# Side-chain requirements of a minibinder against aspartate 1-decarboxylase

Target, bacterial aspartate 1-decarboxylase: MLISVLKSKISYATITQKELFYIGSITIDEAIMERAQLTINEQVQIVNLNNGERLETYVIPGKRNSNIIALNGPAARKGEIGDQLFILSYALIDPTQEKLDPVLVDLKLND

Starting design, a 70-residue minibinder: SLEEELEALSEKERSIRKFQRPIGEYIVDNLEKLPEDSPEYQEIQAILKKANKAVRKIRRAKAKIRKALQ

Predicted structure:
């Protein structure tokens, strides 16, 4: 039996940009994606800590080391610049055959 | 002074964000137990959105002060 487990969690990601006229996605600084072990087009769940909005979308890379976090398309209506997000990725595993320790990236300290 | 007013508004904004943070963390820690259409989730979201409205008002006031300081 497969179960869904937390694969990756980016905590306290600050929205830096909103792009209404774009395909629905979240743009994440490529270096942050690498720290979180997220791949291009990976589906993530986003929770906005400031307003409680939730959404699922996919990740695209942004300029490395820019600290960009952008909500694109319909996602842009789910937050404001300066809001903080948790960005969660999940994996399906067979718990009898594998264990997965989640990758945790805390951006609160990246002021 | 305008600089002192700006700093006071920034402190108030930070205070509101500190209030919101544990509430948002509770949501993330309990996502499976808190469906978006549940009464509990809707109450939590209303609290957060009210705080956000106050933050937006503060940010507008800060923008006016910054323009005056140019």
């Amino acid at each position: 039996m497969l179960i869904s487990v937390l694969k990756s969690k980016i905590s306290y990601a600050t929205i830096t940009q909103k792009e209404l006229f774009y395909i629905g996605s979240i743009t994440i600084d490529e270096a942050i994606m690498e720290r979180a072990q997220l791949t291009i087009n990976e589906q993530v769940q986003i929770v906005n800590l400031n307003n409680g909005e939730r959404l699922e979308t996919y990740v695209i890379p942004g300029k490395r080391n820019s600290n960009i976090i952008a909500l694109n398309g319909p996602a842009a209506r789910k937050g404001e610049i300066g809001d903080q997000l948790f960005i969660l990725s999940y994996a399906l595993i067979d718990p009898t055959q594998e264990k997965l320790d989640p990758v945790l990236v805390d951006l609160k300290l990246n002021d | 002074s305008l600089e002192e007013e700006l700093e006071a508004l920034s402190e108030k904004e930070r205070s509101i964000r500190k209030f919101q943070r544990p509430i948002g963390e509770y949501i993330v820690d309990n996502l499976e137990k808190l469906p978006e259409d549940s009464p509990e989730y809707q109450e939590i979201q209303a609290i957060l959105k009210k705080a956000n409205k106050a933050v937006r008002k503060i940010r507008r006031a800060k923008a006016k002060i910054r323009k005056a300081l140019q």

The site on the target combines strands, bearing Tyr12, Val47, Gly52, Glu53, Arg54, Asp83, Gln84 and Phe86, with loop residues including Leu49, Asn50, Asn51 and Ile81. The binder faces it with two helices and their connecting loop. All structures here are modelled, and every effect on binding is a prediction, not a measurement. Each variant is made from, and compared with, the reference: the best design so far, initially the starting design.

## The Ile81–Asp83 edge and the Gly52–Arg54 strand

R59H replaces an arginine in binder helix 2 that only grazes target Ile81. The predicted effect is neutral, and the reference is unchanged. His59 is just as marginal a contact, which probably explains the tolerance. Elsewhere, binder Gln20 adds packing and a hydrogen bond with target Asn50, and binder Arg21 packs against target Lys108, to no net benefit.

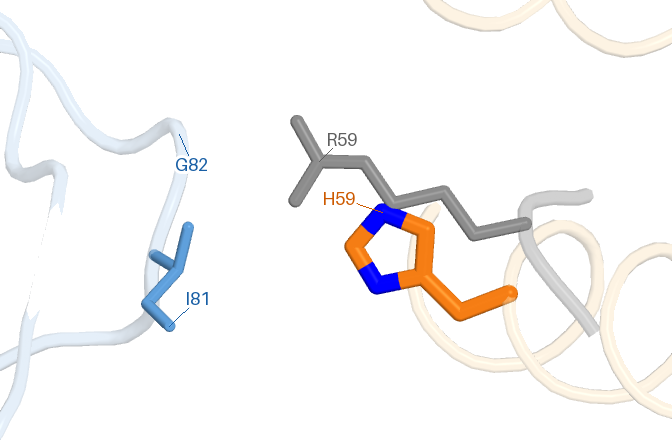
R59H near target Ile81 and Gly82, with the old side chain in gray, the new one in orange and target residues in blue. The close-ups each come from a single predicted structure, whose polar contacts are dashed; only those that persist from model to model count as bonds in the text.

R17K+Y41R alters both helices. Binder Arg17 forms a salt bridge with target Asp83, while binder Tyr41 hydrogen-bonds to the target's Gly52 backbone and to Arg54, against which it also packs. The result is a large predicted loss, with no reliable binding pose. Lysine keeps the charge at 17 but has less reach, and arginine at 41 would bring a positive charge up to Arg54. Either mutation could be responsible.

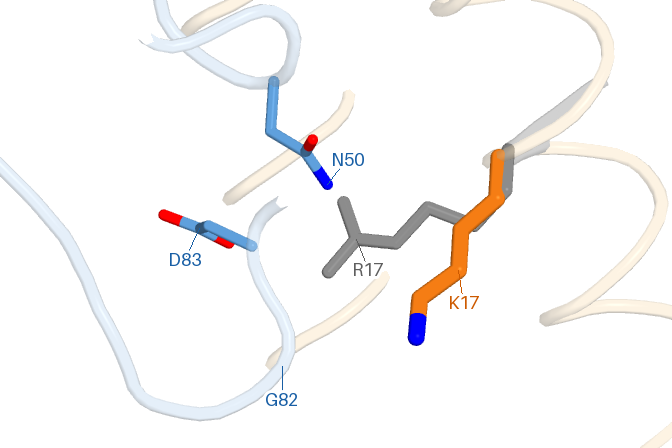
R17K with target Asn50, Gly82 and Asp83, the variant laid onto the reference pose.

Q45Y changes binder Gln45, which rests against target Gly52 from helix 2. The modelled interface deteriorates sharply, and the binder's placement becomes uncertain. Glycine leaves the target backbone exposed, and a slim, polar glutamine plausibly fits there better than a rigid aromatic ring.

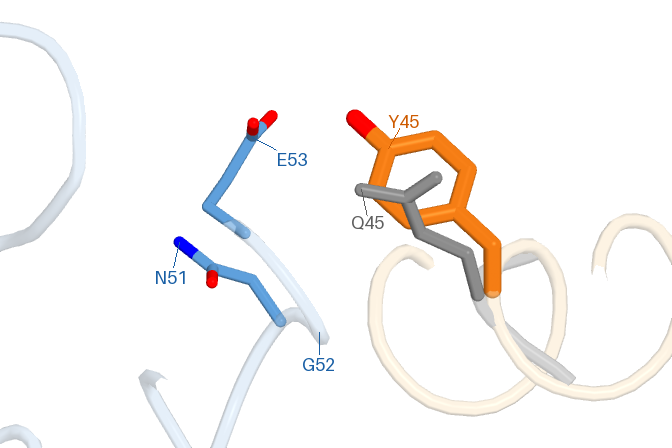
Q45Y superposed on the reference pose, beside target Asn51, Gly52 and Glu53.

## The Val47–Phe86 patch and nearby Arg54

In V28E, the residue replaced is a helix 1 valine that packs against target Val47 and Phe86. This mutation is expected to reduce affinity greatly, and no dependable complex emerges. A carboxylate pressed onto this hydrophobic patch would likely lose its water with little compensation.

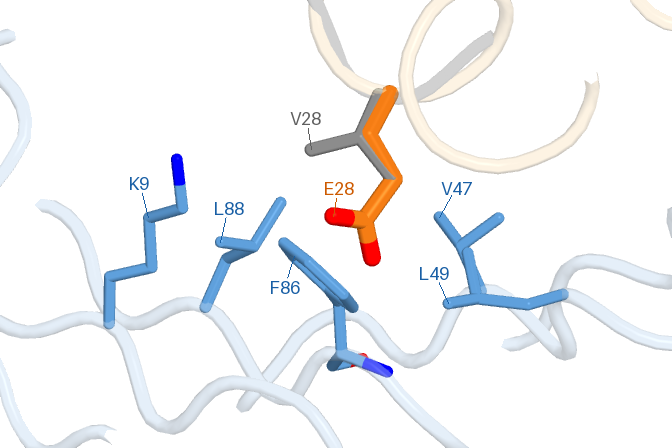
V28E placed on the reference pose, with target Lys9, Val47, Leu49, Phe86 and Leu88.

L34W enlarges a binder loop residue whose backbone hydrogen-bonds to target Arg54. The predicted effect is negative. Trp34 keeps that bond, and binder Gln20 gains one to target Asn50, so the contacts do not explain the loss. The larger ring finds no new partner on the target.

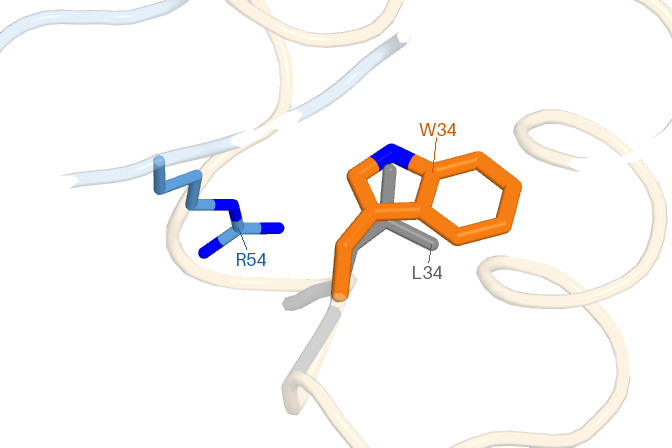
L34W next to target Arg54.

Y41P substitutes the binder tyrosine that bonds to target Gly52 and Arg54 and lies against the latter. A large loss is predicted, and the model cannot place the binder with confidence. Proline offers neither the ring nor the hydroxyl, and it may also distort helix 2. Both variants lacking Tyr41 fare badly, which is consistent with a need for its contacts, though neither tests that cleanly.

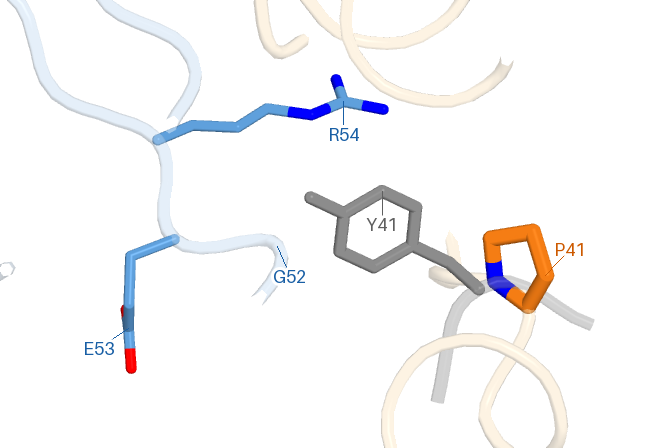
Y41P overlaid on the reference pose, with target Gly52, Glu53 and Arg54.

V28K+R59D combines a change at binder Val28, on the target's Val47–Phe86 patch, with charge reversal at binder Arg59, which brushes target Ile81. The predicted effect is strongly negative, leaving no credible pose. Lysine would put a charge on the patch, as glutamate did, but a contribution from Asp59 cannot be excluded.

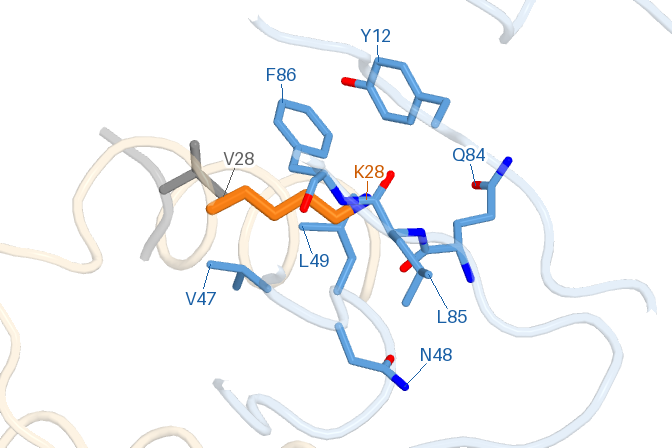
V28K laid onto the reference pose, among target residues including Tyr12, Val47, Leu49 and Phe86.

V28W+D29Y puts aromatic residues in place of the same valine and of its neighbour, binder Asp29, which has no consistent target contact. The pair is expected to reduce affinity severely, and the pose is again unresolved. Tryptophan is hydrophobic but may be too large for the space over target Val47 and Phe86. Its effect cannot be separated from that of Tyr29.

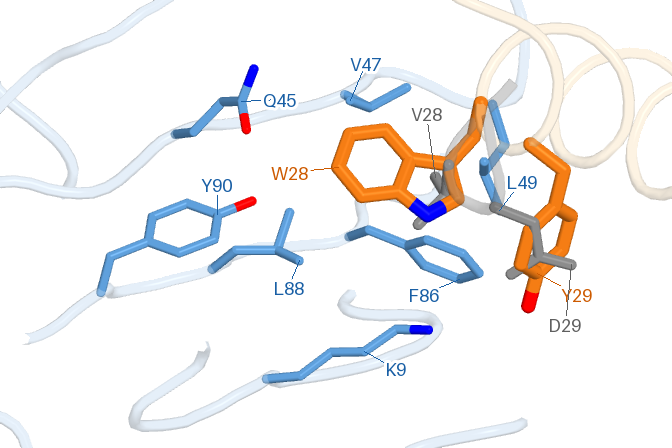
V28W+D29Y facing target residues including Val47, Leu49, Phe86 and Leu88.

## Tyr12 and the Val47–Gly52 segment

E25V replaces a helix 1 glutamate that both hydrogen-bonds to and packs against target Tyr12. Predicted binding is essentially unchanged, and the mutation is not retained. Val25 keeps the packing without the hydrogen bond, suggesting that the bond is dispensable or that a more hydrophobic contact offsets its loss.

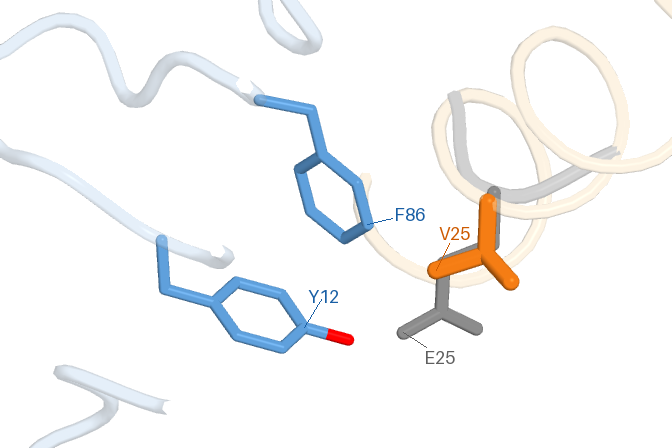
E25V with target Tyr12 and Phe86.

V28S puts a small polar residue in place of the binder valine covering target Val47 and Phe86. The predicted loss is large, and no trustworthy pose is found. Serine adds neither charge nor bulk, so the likely cause is the missing nonpolar surface. Taken together, the variants at this position suggest that it needs a compact hydrophobic side chain.

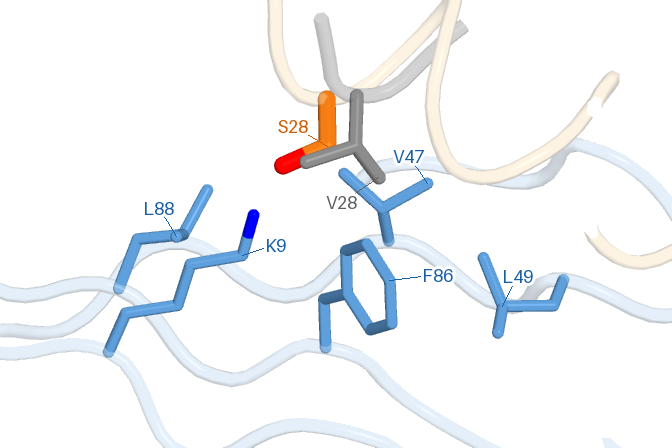
V28S with target Lys9, Val47, Leu49, Phe86 and Leu88.

Q20Y exchanges binder Gln20, which hydrogen-bonds from helix 1 to the backbone of target Asn50. The modelled interface deteriorates severely, to the point that the binding mode is in doubt. Tyrosine can also form hydrogen bonds, but its stiff ring probably cannot put a polar group where the glutamine amide sits.

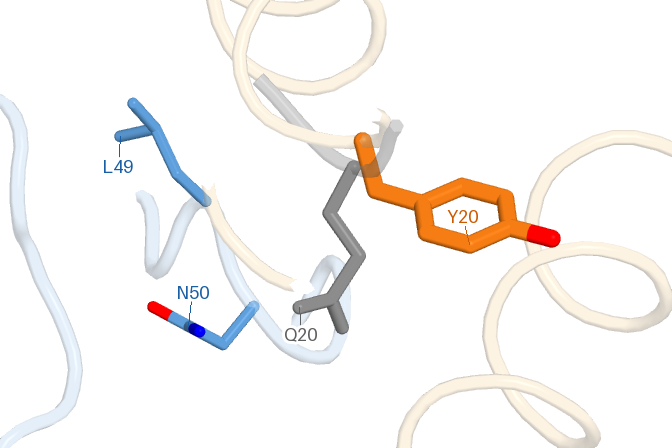
Q20Y beside target Leu49 and Asn50.

Q45L tests an aliphatic side chain at binder Gln45, which lies against target Gly52. It gives a large predicted loss and no well-defined complex. Leucine is close to glutamine in size, so bulk alone is unlikely to account for both this result and Q45Y. A flexible amide able to meet the polar target backbone is the more plausible requirement.

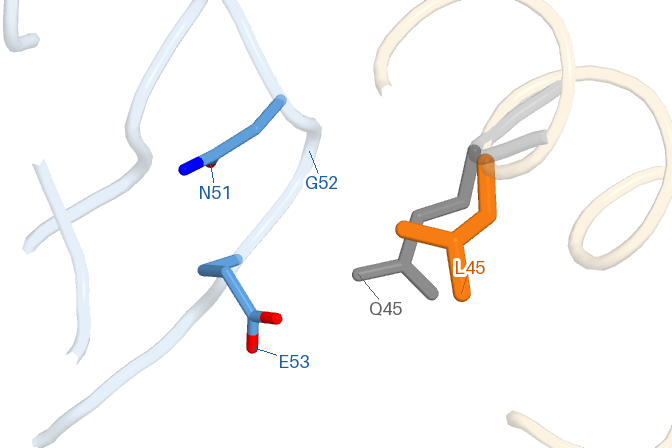
Q45L set on the reference pose, with target Asn51, Gly52 and Glu53.

I27G removes the side chain of binder Ile27, which makes only glancing contact with target Val47, Gly52 and Arg54. The effect on predicted binding is strongly negative, and the pose cannot be established. Such light contacts hardly explain this. Glycine may instead destabilize helix 1 or leave a cavity beside the interface.

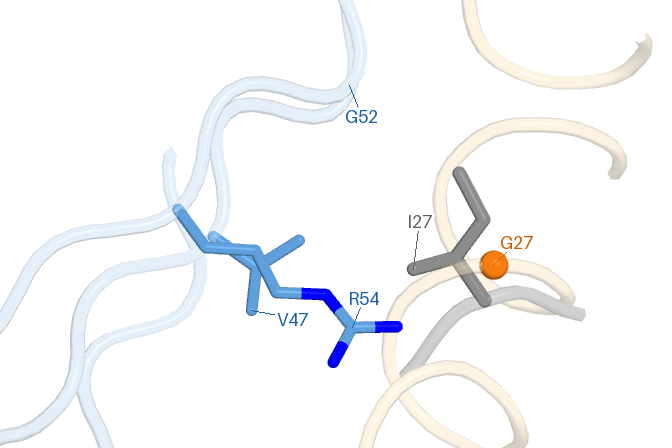
I27G superposed on the reference pose, near target Val47, Gly52 and Arg54.

## The Asn50 loop and the flanking strands

R21M+K33R changes binder Arg21, which sits close to the like-charged target Lys108, and binder Lys33, which has no persistent target contact. The modelled interface improves, and this variant becomes the reference. Met21 packs against target Leu49 and Gln84, binder Tyr41 adds packing on target Gly52, and Arg33 remains out of steady contact. Trading repulsion for nonpolar packing at 21 is a plausible explanation, although neither mutation is tested alone.

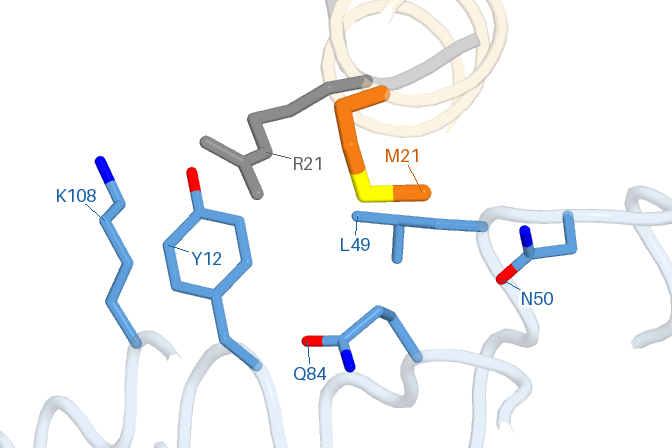
R21M with target Tyr12, Leu49, Asn50, Gln84 and Lys108.

L31D replaces binder Leu31, which packs against target Val47 and Arg54 and hydrogen-bonds to Arg54 through its backbone. A large predicted loss follows, with no convincing pose. Aspartate might seem a natural partner for arginine, but the leucine probably serves to cover Val47 and the aliphatic part of Arg54, which a short, charged side chain cannot do.

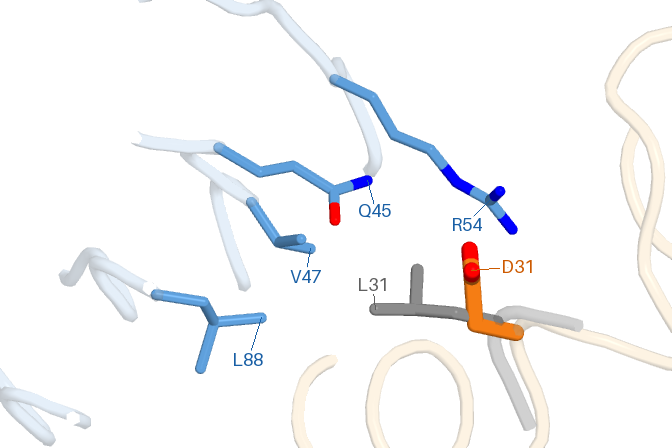
L31D overlaid on the reference pose, with target Gln45, Val47, Arg54 and Leu88.

I44L swaps one isomer for another at a helix 2 position without sustained target contact. It is expected to enhance affinity and is carried forward into the reference. Leu44 makes no steady contact either, so the interface offers no direct explanation. Leucine's greater helix propensity, or better packing within the binder, may help position the neighbouring Tyr41 and Gln45.

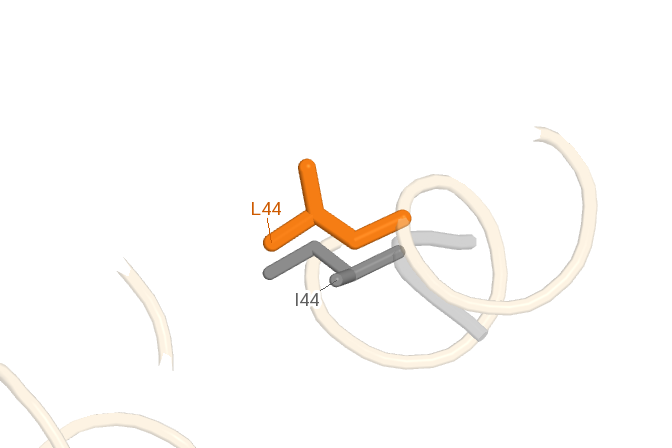
I44L, with no target residue close enough to be drawn.

N52S shortens binder Asn52, which in the current reference hydrogen-bonds to the backbone of target Asn50. The predicted gain is large, and the variant becomes the reference. Ser52 preserves the hydrogen bond. One helical turn away, binder Lys49 gains packing against target Asn51 and Glu53 and recovers the salt bridge to Glu53 seen in the starting design. The smaller side chain may let helix 2 settle more closely against the target loop.

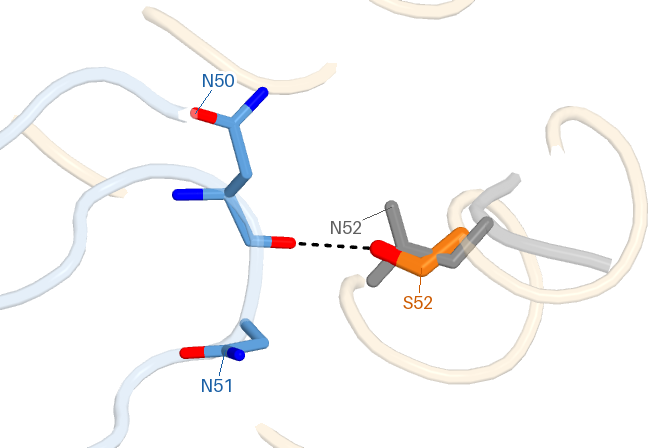
N52S beside target Asn50 and Asn51.

Q20T alters binder Gln20, which now packs against target Asn50 and hydrogen-bonds to both its backbone and its side chain. The modelled interface deteriorates greatly, and the reference stands. Thr20 has no stable target contact. Binder Arg17 loses its salt bridge to target Asp83, and binder Met21 leaves target Leu49 and Asn50 for Tyr12. Threonine is probably too short to reach Asn50; together with Q20Y, this suggests that glutamine's length and amide help hold this stretch of helix 1 in place.

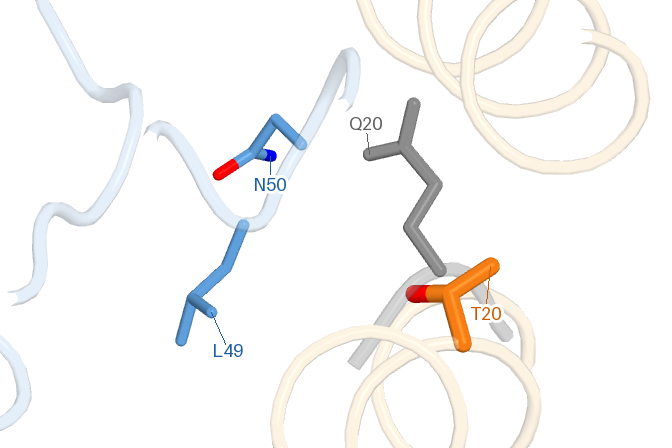
Q20T with target Leu49 and Asn50.

## The complete interface

The best design carries R21M+K33R+I44L+N52S. It shows a large predicted gain over the starting design, and its interface is modelled with confidence.

Final design: SLEEELEALSEKERSIRKFQMPIGEYIVDNLERLPEDSPEYQELQAILKKASKAVRKIRRAKAKIRKALQ

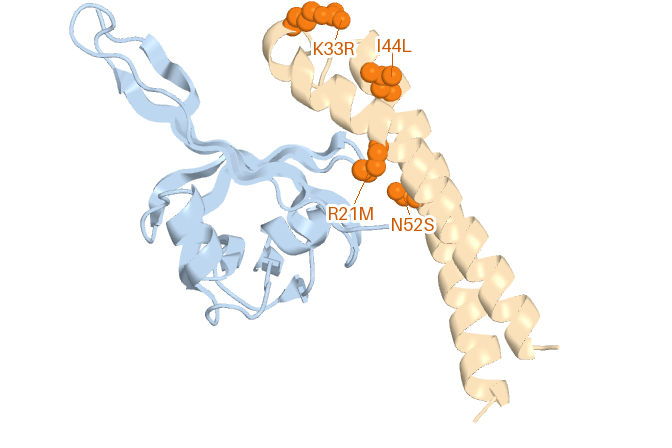
The final complex, with the target in pale blue, the binder in pale orange and side chains that differ from the starting design as orange spheres.

The predictions favor hydrophobic cover for the target's Val47, Leu49 and Phe86, from a compact valine at binder position 28 and leucine at 31. Methionine at 21, introduced together with Arg33, extends that cover toward target Gln84 and avoids a positive charge near target Lys108. Within the binder, leucine is preferred to isoleucine at 44.

Along the target's Asn50–Arg54 segment, the models favor polar side chains of the right length, largely meeting exposed backbone. Binder Gln20 and the small Ser52 bond to target Asn50, binder Gln45 to target Asn51 and Gly52, and binder Tyr41 to target Gly52 while packing on Arg54. Salt bridges from binder Arg17, Lys49 and Arg56 to target Asp83, Glu53 and Glu80, respectively, complete the modelled interface, though none is tested in isolation. Binder positions 25 and 59 tolerate valine and histidine, respectively, without predicted benefit.

The predictions argue against charge at binder position 28 or 31, and against serine or, less certainly, tryptophan at 28. They also disfavor tyrosine or threonine at 20, tyrosine or leucine at 45, tryptophan at 34, and the helix-disrupting residues glycine at 27 and proline at 41.